The target is an RBD domain-containing protein from Spirurina.

Target sequence: MRANDLIQLQSRYPSMELDRRLEQCSTFNVEYVDEEGRIIETADKVQPLPRQKLHECLDAKLRQWGLSPEYVAFFVENSRTPLPDNCDAGYLAGHRIVVRA

Starting binder sequence: SELRREFEAFVAAVAFALERLEEAGDSPERRRAIIEGIQGMMIKFWLALGIPDPEVEEELEELRDRPEMQRFFREAARRYPEVDFSLFLRNQ

Computed backbone of the complex, before any changes:
């Protein structure tokens, strides 16, 4: 199977058209929040390197915030589903990411 | 409804891509490309449908959590451990 077949399948879905618009943005924003959802720290316009994993992209910021990467979870804003920390960070461009310890 | 139809089409697309992964044999470059494509498709589907609206996310979770869908994703994760299906595996 060719890689183009997977790309063509992805473009079939009408709601995935929104992803193309978001893909023009190259950065994402991050908030570290407490248990009540109050913002403790922020990092704006985080720029992932090509194919960089989410946990790699944020490792230095997590350390600056005193967080251990093994004990945090990542969420897109308003979502309750944890992101895989080894997902490609580039897919998060244009989004706000919430870190919870 | 429209979300269920989109979800079922997405699951069919994942199944199709997994068949391509099975056919790739021992080619590391082809296997990596297909795996990255599947993982990107899953992330983009979730971001496109699940995130903008909490009610849509809840409905998507209900579709994901149906026994037949959990069986599909658990079996896929067992057969293809190099693919990360965590977005679609129940972990509540």
């Amino acid at each position: 199977m060719r890689a183009n077949d997977l790309i063509q399948l992805q473009s079939r879905y009408p709601s995935m058209e929104l992803d193309r618009r978001l893909e023009q943005c190259s950065t994402f924003n991050v908030e570290y929040v407490d248990e009540e959802g109050r913002i403790i720290e922020t990092a704006d316009k985080v720029q992932p390197l090509p194919r960089q994993k989410l946990h790699e992209c944020l490792d230095a910021k997590l350390r600056q915030w005193g967080l251990s990467p093994e004990y945090v979870a990542f969420f897109v804003e308003n979502s309750r589903t944890p992101l895989p920390d080894n997902c490609d960070a580039g897919y998060l461009a244009g989004h706000r990411i919430v870190v919870r310890a | 409804s429209e979300l269920r139809r989109e979800f079922e089409a997405f699951v069919a697309a994942v199944a199709f891509a997994l068949e391509r992964l099975e056919e790739a044999g021992d080619s590391p470059e082809r296997r990596r490309a297909i795996i990255e494509g599947i993982q990107g498709m899953m992330i983009k589907f979730w971001l496109a449908l699940g995130i903008p609206d909490p009610e849509v996310e809840e409905e998507l979770e209900e579709l994901r959590d149906r026994p037949e869908m959990q069986r599909f994703f658990r079996e896929a994760a067992r057969r293809y451990p190099e693919v990360d299906f965590s977005l679609f595996l129940r972990n509540q």

All structures and binding outcomes here are computational predictions, and none has been measured.

## Mutant 1: Arg32Gln

Arg32, on the binder's second helix, lies near the target's Arg51, one positive charge beside another. The predicted binding call for Arg32Gln is no change. Gln32 finds no lasting partner, and binder Ala13 loses touch with target Leu9. Any repulsion removed may have been minor, so the starting design remains the baseline.

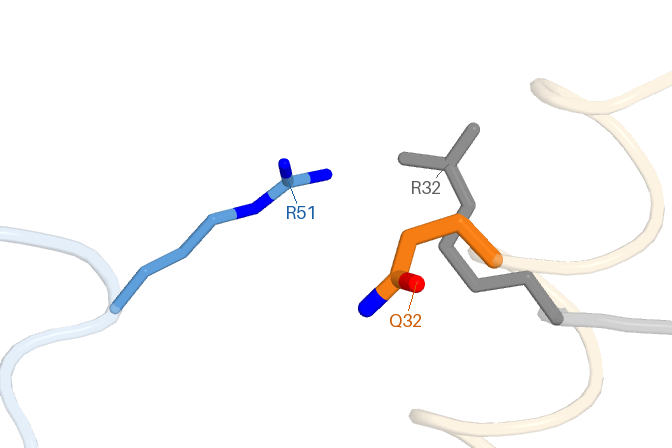
Arg32Gln beside target Arg51, with the old side chain in gray, the new one in orange and target residues in blue. Only one of the repeated predictions is pictured each time, with dashes for its possible hydrogen bonds; the text follows the consensus of the predictions, so the two can differ.

## Mutant 2: Ala9Met/Glu57Asp

Ala9, on the binder's first helix, grazes target Tyr13. Glu57, on the third, hydrogen-bonds to target Ser79, Thr81 and the backbone of Arg80. In this variant, the binder's predicted hold on the target is weaker. The complex cannot be modelled reliably. Aspartate may be too short to reach the loop, but methionine could also contribute.

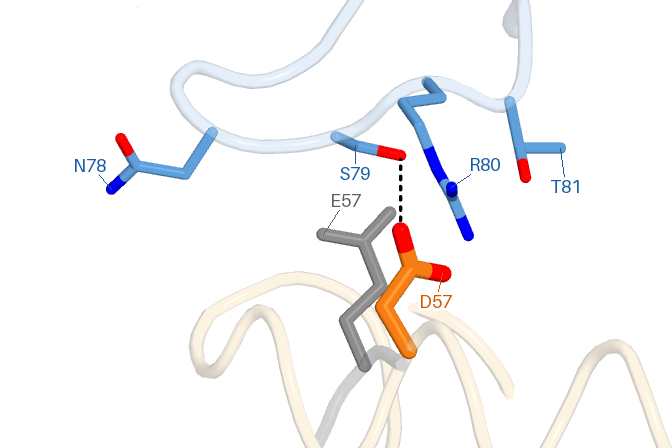
Glu57Asp beside target Asn78, Ser79, Arg80 and Thr81.

## Mutant 3: Phe16Ile/Ala17Leu

On the binder's first helix, Phe16 brushes target Leu9, and Ala17 brushes target Met1 and Leu6. Given Phe16Ile/Ala17Leu, the binder is expected to bind about as before. Leu17 settles against Leu6, while Ile16 makes no consistent contact. One small hydrophobic contact may simply replace another.

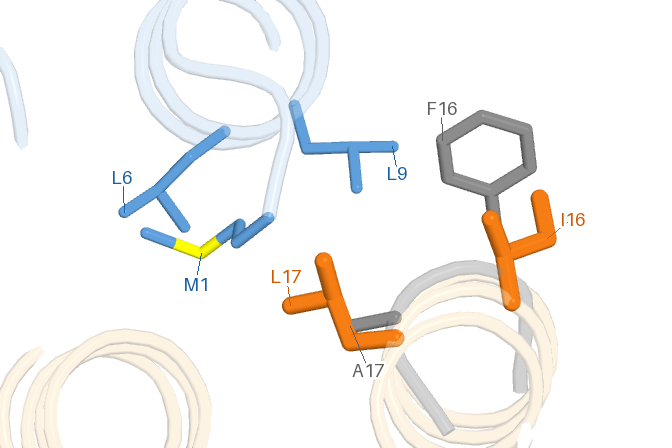
Phe16Ile/Ala17Leu near target Met1, Leu6 and Leu9.

## Mutant 4: Lys44Glu/Arg64His

Lys44, on the binder's second helix, forms a salt bridge with target Glu23 and lies against target Tyr91. Arg64, on the third, only skims target Thr81. The computed call for this pair is a loss. No dependable placement emerges. Reversing the charge next to Glu23 is a plausible cause, though its effect cannot be separated from that of His64.

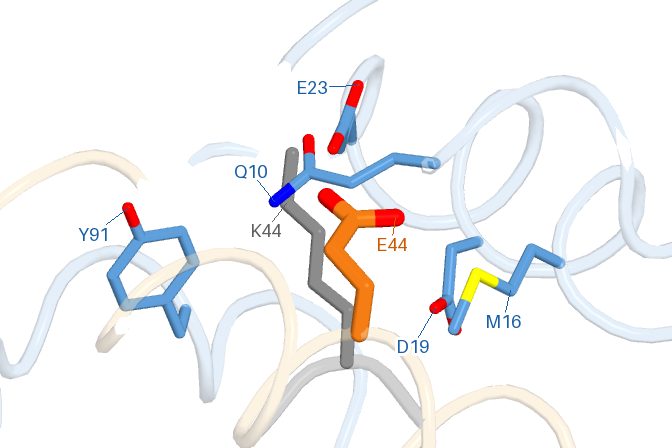
Lys44Glu laid onto the earlier design's pose, near target Gln10, Glu23 and Tyr91.

## Mutant 5: Lys44Arg

This substitution keeps the positive charge of binder Lys44, the partner of target Glu23 and Tyr91. The modelled hold on the target is essentially unchanged. The binder repositions, and Arg44 retains the Tyr91 contact without the salt bridge. This suggests that the bridge is dispensable when a long side chain still covers the ring.

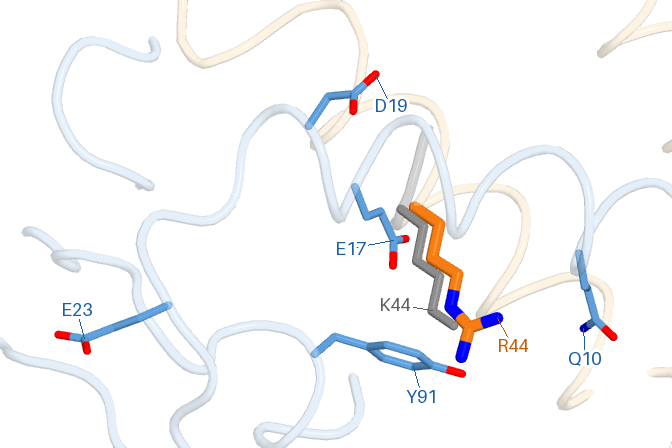
Lys44Arg near target Gln10, Glu23 and Tyr91.

## Mutant 6: Glu58Val/Leu87Ser

Glu58, on the binder's third helix, is only just in touch with target Arg80, while Leu87, in a binder loop, rests on target Pro84. With both substitutions, the binder is predicted to bind worse. Its position becomes uncertain. Small, polar serine would cover a proline ring poorly, and valine removes a negative charge near Arg80, so either could be responsible.

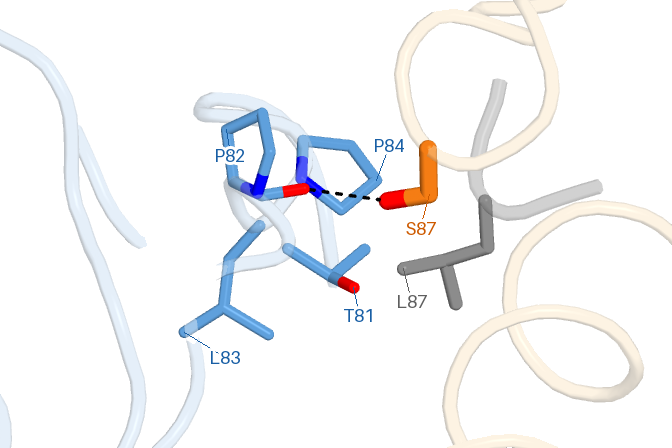
Leu87Ser beside target Thr81, Pro82, Leu83 and Pro84.

## Mutant 7: Lys44Ala/Glu58Phe

Binder Lys44 contacts target Glu23 and Tyr91, and binder Glu58 sits at the edge of target Arg80. The predicted call for Lys44Ala/Glu58Phe is a loss. There is no trustworthy pose to inspect. Alanine probably leaves Tyr91 less covered, while phenylalanine puts an uncharged bulk where an acid was; the pair does not tell us which matters.

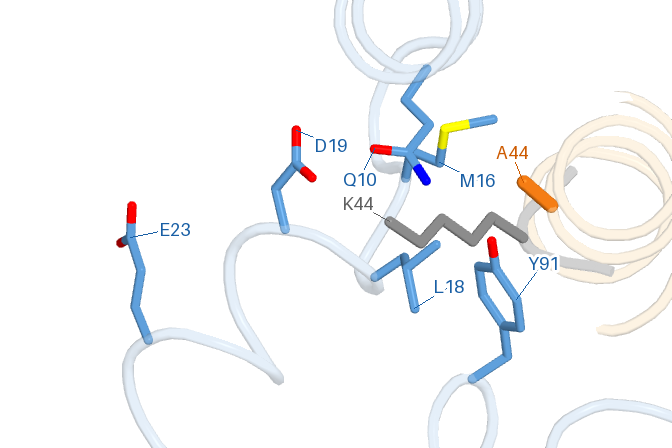
Lys44Ala near target Gln10, Glu23 and Tyr91.

## Mutant 8: Glu61Gly

Glu61, on the binder's third helix, makes a salt bridge with target Arg80 and a hydrogen bond to target Thr81. In the Glu61Gly variant, the computed hold is about the same. The pose is unreliable, however, so we can only tentatively infer that this glutamate contributes little.

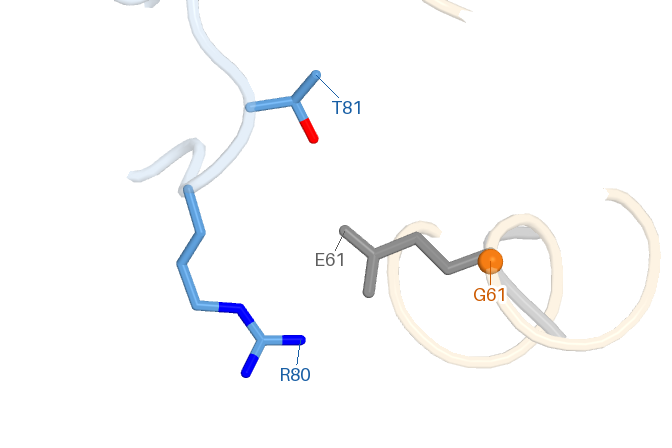
Glu61Gly beside target Arg80 and Thr81.

## Mutant 9: Phe10Val/Gly40Met

Phe10, on the binder's first helix, has a backbone hydrogen bond with target Tyr13. Gly40, on the second, lightly touches target Gln10 and Tyr91. Given this pair, the binder is predicted to bind much as it did. Met40 reaches Tyr91, but the binder shifts and Val10 has no stable contact. Binder Ala13 and Trp46 also leave target Leu9 and Thr81, respectively, so new packing may be offset by lost packing.

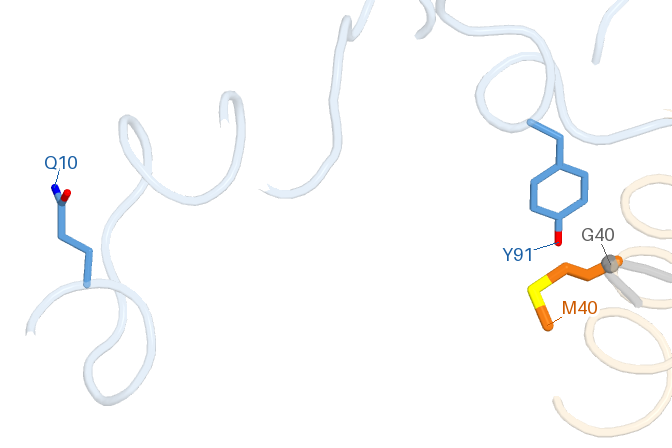
Gly40Met beside target Gln10 and Tyr91.

## Mutant 10: Ala9Ile/Leu49Met

Binder Ala9 makes glancing contact with target Tyr13, and Leu49, on the second helix, has no regular target partner. The modelled binding call is no change. Ile9 meets target Leu9, binder Asp84 picks up target Asn86, and Met49 stays uninvolved. As with mutant 3, new hydrophobic contact from the first helix seems to add little.

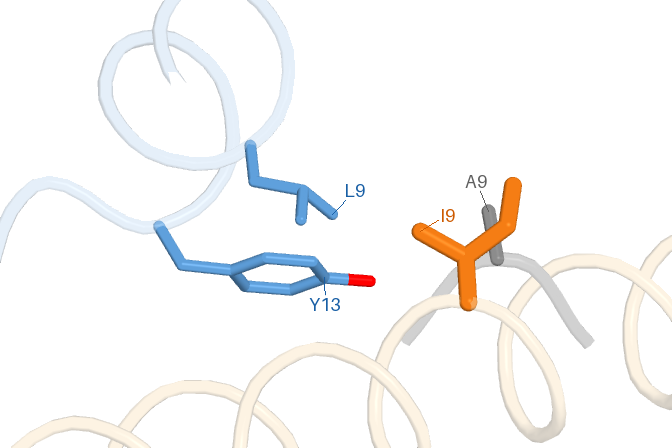
Ala9Ile near target Leu9 and Tyr13.

## Mutant 11: Glu57Asp

Binder Glu57, which hydrogen-bonds along the target loop from Ser79 to Thr81, is now substituted alone. The predicted hold is weaker. Once more the binder cannot be placed with confidence, and this substitution could by itself account for mutant 2. Aspartate keeps the charge but is one methylene shorter, so reach is probably what the loop requires.

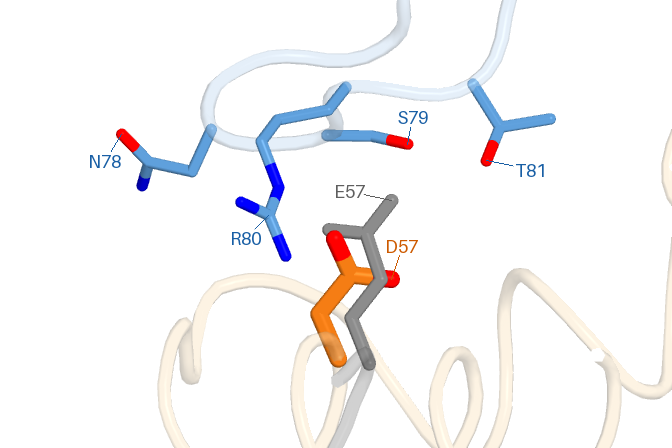
Glu57Asp on its own, near target Asn78, Ser79, Arg80 and Thr81.

## Mutant 12: Ala13Glu/Trp46Phe

Ala13, on the binder's first helix, contacts target Leu9, and Trp46, on the second, leans on target Thr81. With Ala13Glu/Trp46Phe, the binder is predicted to bind far better, and this mutant becomes the baseline.

In a shifted pose, Glu13 forms a salt bridge with target Arg12 and lies against target Tyr13, while Phe46 touches both Thr81 and target Leu83. Binder Pro52 gains target Glu77 and Asn78, and binder Asp84 comes near the like charge of target Asp85. The smaller ring may seat more closely against the loop, and the new charge pair may help, but neither substitution is tested alone.

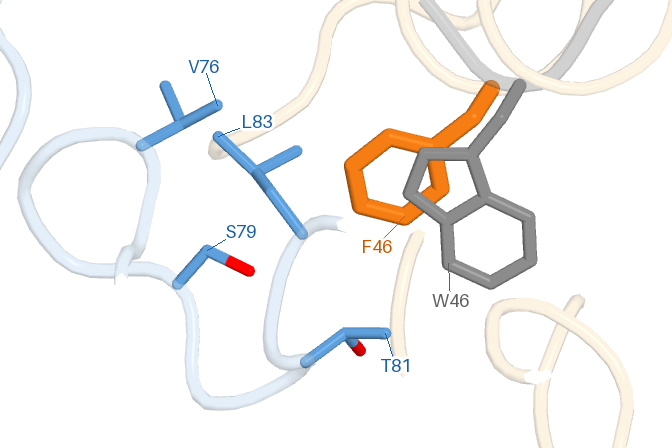
Trp46Phe among target Val76, Ser79, Thr81 and Leu83.

## Mutant 13: Glu36Leu/Leu47Phe

On the second helix of the new baseline, Glu36 forms a salt bridge with target Arg51 and Leu47 sits against target Tyr91. The computed call for this pair is a large loss. No reliable arrangement of the complex is found. Leucine cannot make the salt bridge, and phenylalanine may crowd Tyr91; either or both could be the cause.

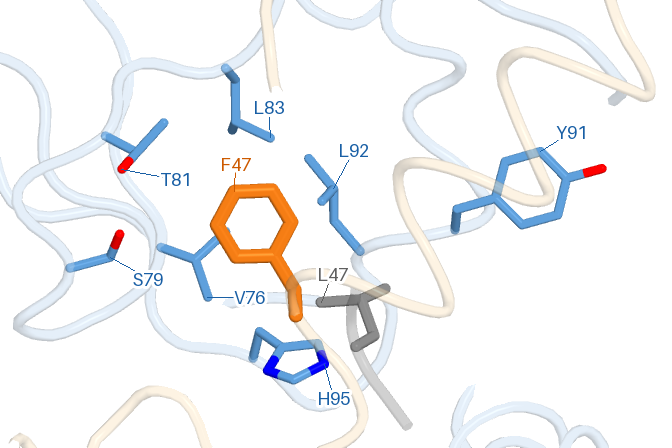
Leu47Phe among target Val76, Leu83, Tyr91, Leu92 and His95.

## Mutant 14: Glu36Arg/Lys44Val

Binder Glu36 pairs with target Arg51, and binder Lys44 now contacts target Tyr91 without the Glu23 bridge. In this variant, the predicted hold is much weaker. The pose is again in doubt. Arg36 would face a like charge, and short, branched valine may fail to reach Tyr91.

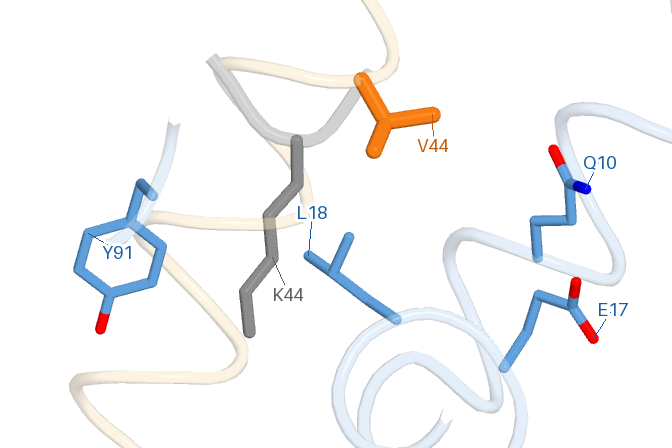
Lys44Val near target Gln10, Glu17, Leu18 and Tyr91.

## Mutant 15: Asp84Glu

Asp84, in a binder loop, touches target Asn86 and lies close to target Asp85, another acid. Given Asp84Glu, the binder is expected to bind better, and the substitution joins the baseline. The pose adjusts, and Glu84 lies against target Pro84, no longer close to Asp85. The extra methylene probably lets the charge move away while offering the proline more nonpolar surface.

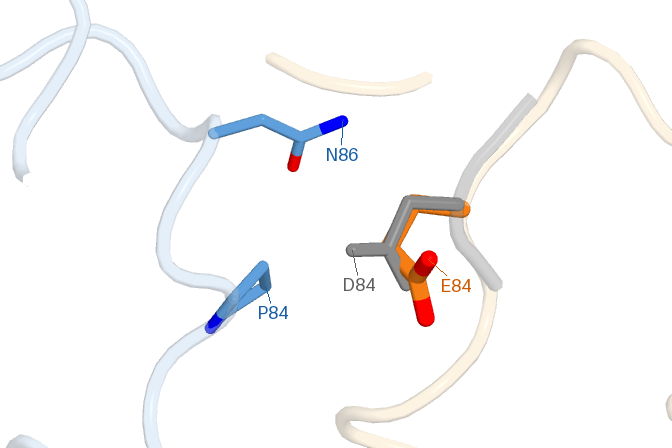
Asp84Glu beside target Pro84 and Asn86.

## Mutant 16: Lys44Glu

Binder Lys44 still rests on target Tyr91. The predicted call for Lys44Glu alone is no change, so lysine stays. The binder moves, and Glu44 keeps the Tyr91 contact. Since arginine was also tolerated, length seems to matter more here than charge. The loss in mutant 4 may therefore reflect Arg64His, or the earlier pose with its Glu23 salt bridge.

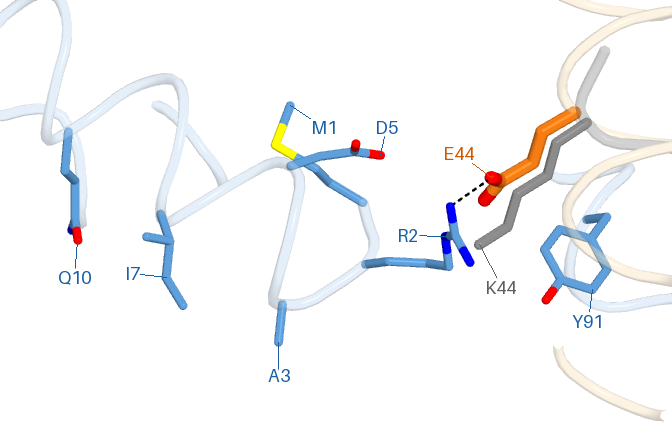
Lys44Glu near target Ile7, Gln10 and Tyr91.

## Mutant 17: Leu49Val/Glu61Leu

Binder Leu49 has no persistent target contact, and binder Glu61 forms a salt bridge with target Arg80. In this variant, the modelled hold is stronger, and both substitutions enter the baseline.

The pose shifts, Leu61 lies along Arg80, and binder Glu58 takes over the salt bridge. Arginine has a nonpolar stem and a charged tip, and this arrangement may satisfy both. It also fits the apparent tolerance of glycine at position 61. Val49 stays off the target, though an indirect contribution cannot be excluded.

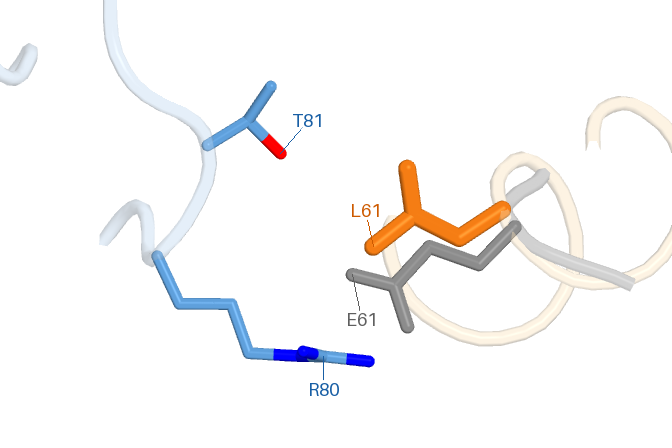
Glu61Leu beside target Arg80 and Thr81, with the old binder laid onto the new pose.

## Mutant 18: Glu36Arg/Leu87Ile

Binder Glu36 still pairs with target Arg51, and binder Leu87 covers target Pro84. With Glu36Arg/Leu87Ile, the binder is predicted to bind far worse. The model gives no credible pose. Repulsion from Arg51 is the likelier cause, since leucine to isoleucine is a mild change, but the different branching could also disturb the fit against Pro84.

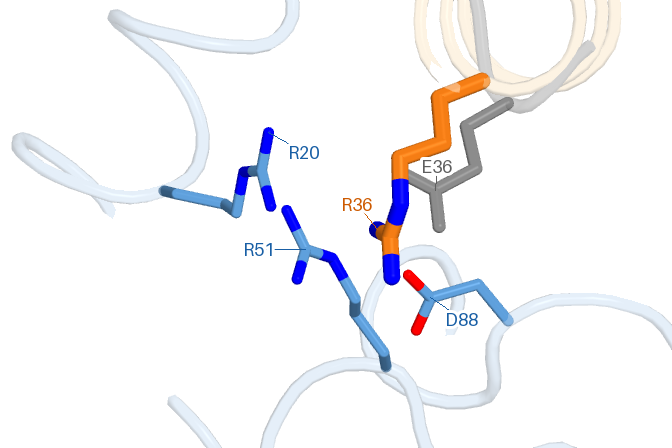
Glu36Arg laid onto the earlier design's pose, near target Arg20, Arg51 and Asp88.

## What the target wants

The best design is mutant 17, which carries Ala13Glu/Trp46Phe/Leu49Val/Glu61Leu/Asp84Glu. It is predicted to bind far better than the starting design, and its interface is modelled with confidence.

Final binder sequence: SELRREFEAFVAEVAFALERLEEAGDSPERRRAIIEGIQGMMIKFFLAVGIPDPEVEEELLELRDRPEMQRFFREAARRYPEVEFSLFLRNQ

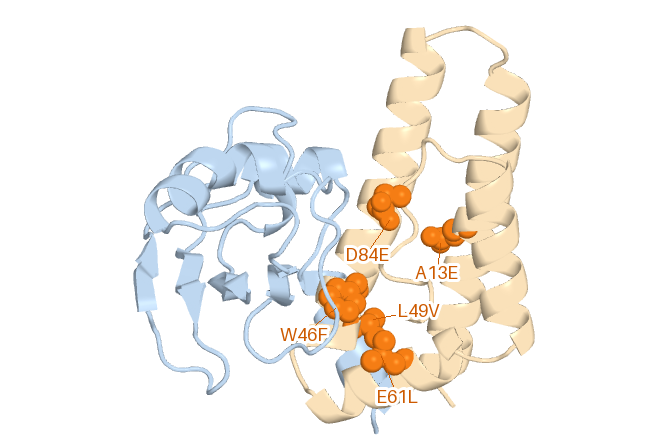
The final complex, with the target in pale blue, the binder in pale orange and the side chains that differ from the start as orange spheres.

The predictions favor a binder that holds the target's stretch from Val76 to Asn86, along with Tyr91 and Arg51. Binder position 57 needs the reach of glutamate to hydrogen-bond along Ser79, Arg80 and Thr81, and shortening it to aspartate is the clearest single change to avoid. Nearby, binder Glu58 pairs with the charge of Arg80 while Leu61 lies alongside it.

Hydrophobic contacts surround these polar ones. Binder Phe46 meets target Thr81 and Leu83, and binder Ile51 meets target Val76 and Ser79. Binder Ile43, Lys44 and Leu47 cover target Tyr91, with position 44 apparently accepting a long side chain of either charge. Target Pro84 is covered by binder Leu87 and Glu84, where glutamate is favored over aspartate.

The predictions also favor keeping binder Glu36 opposite target Arg51. Every mutant that replaces it suffers a large predicted loss, although each carries a second substitution. With the same caveat, avoid short side chains at binder position 44, a ring at 47, and replacing Glu58 or Leu87. Extra hydrophobic packing from the first helix brings no predicted gain, and even Glu13 is not among the final design's main contacts.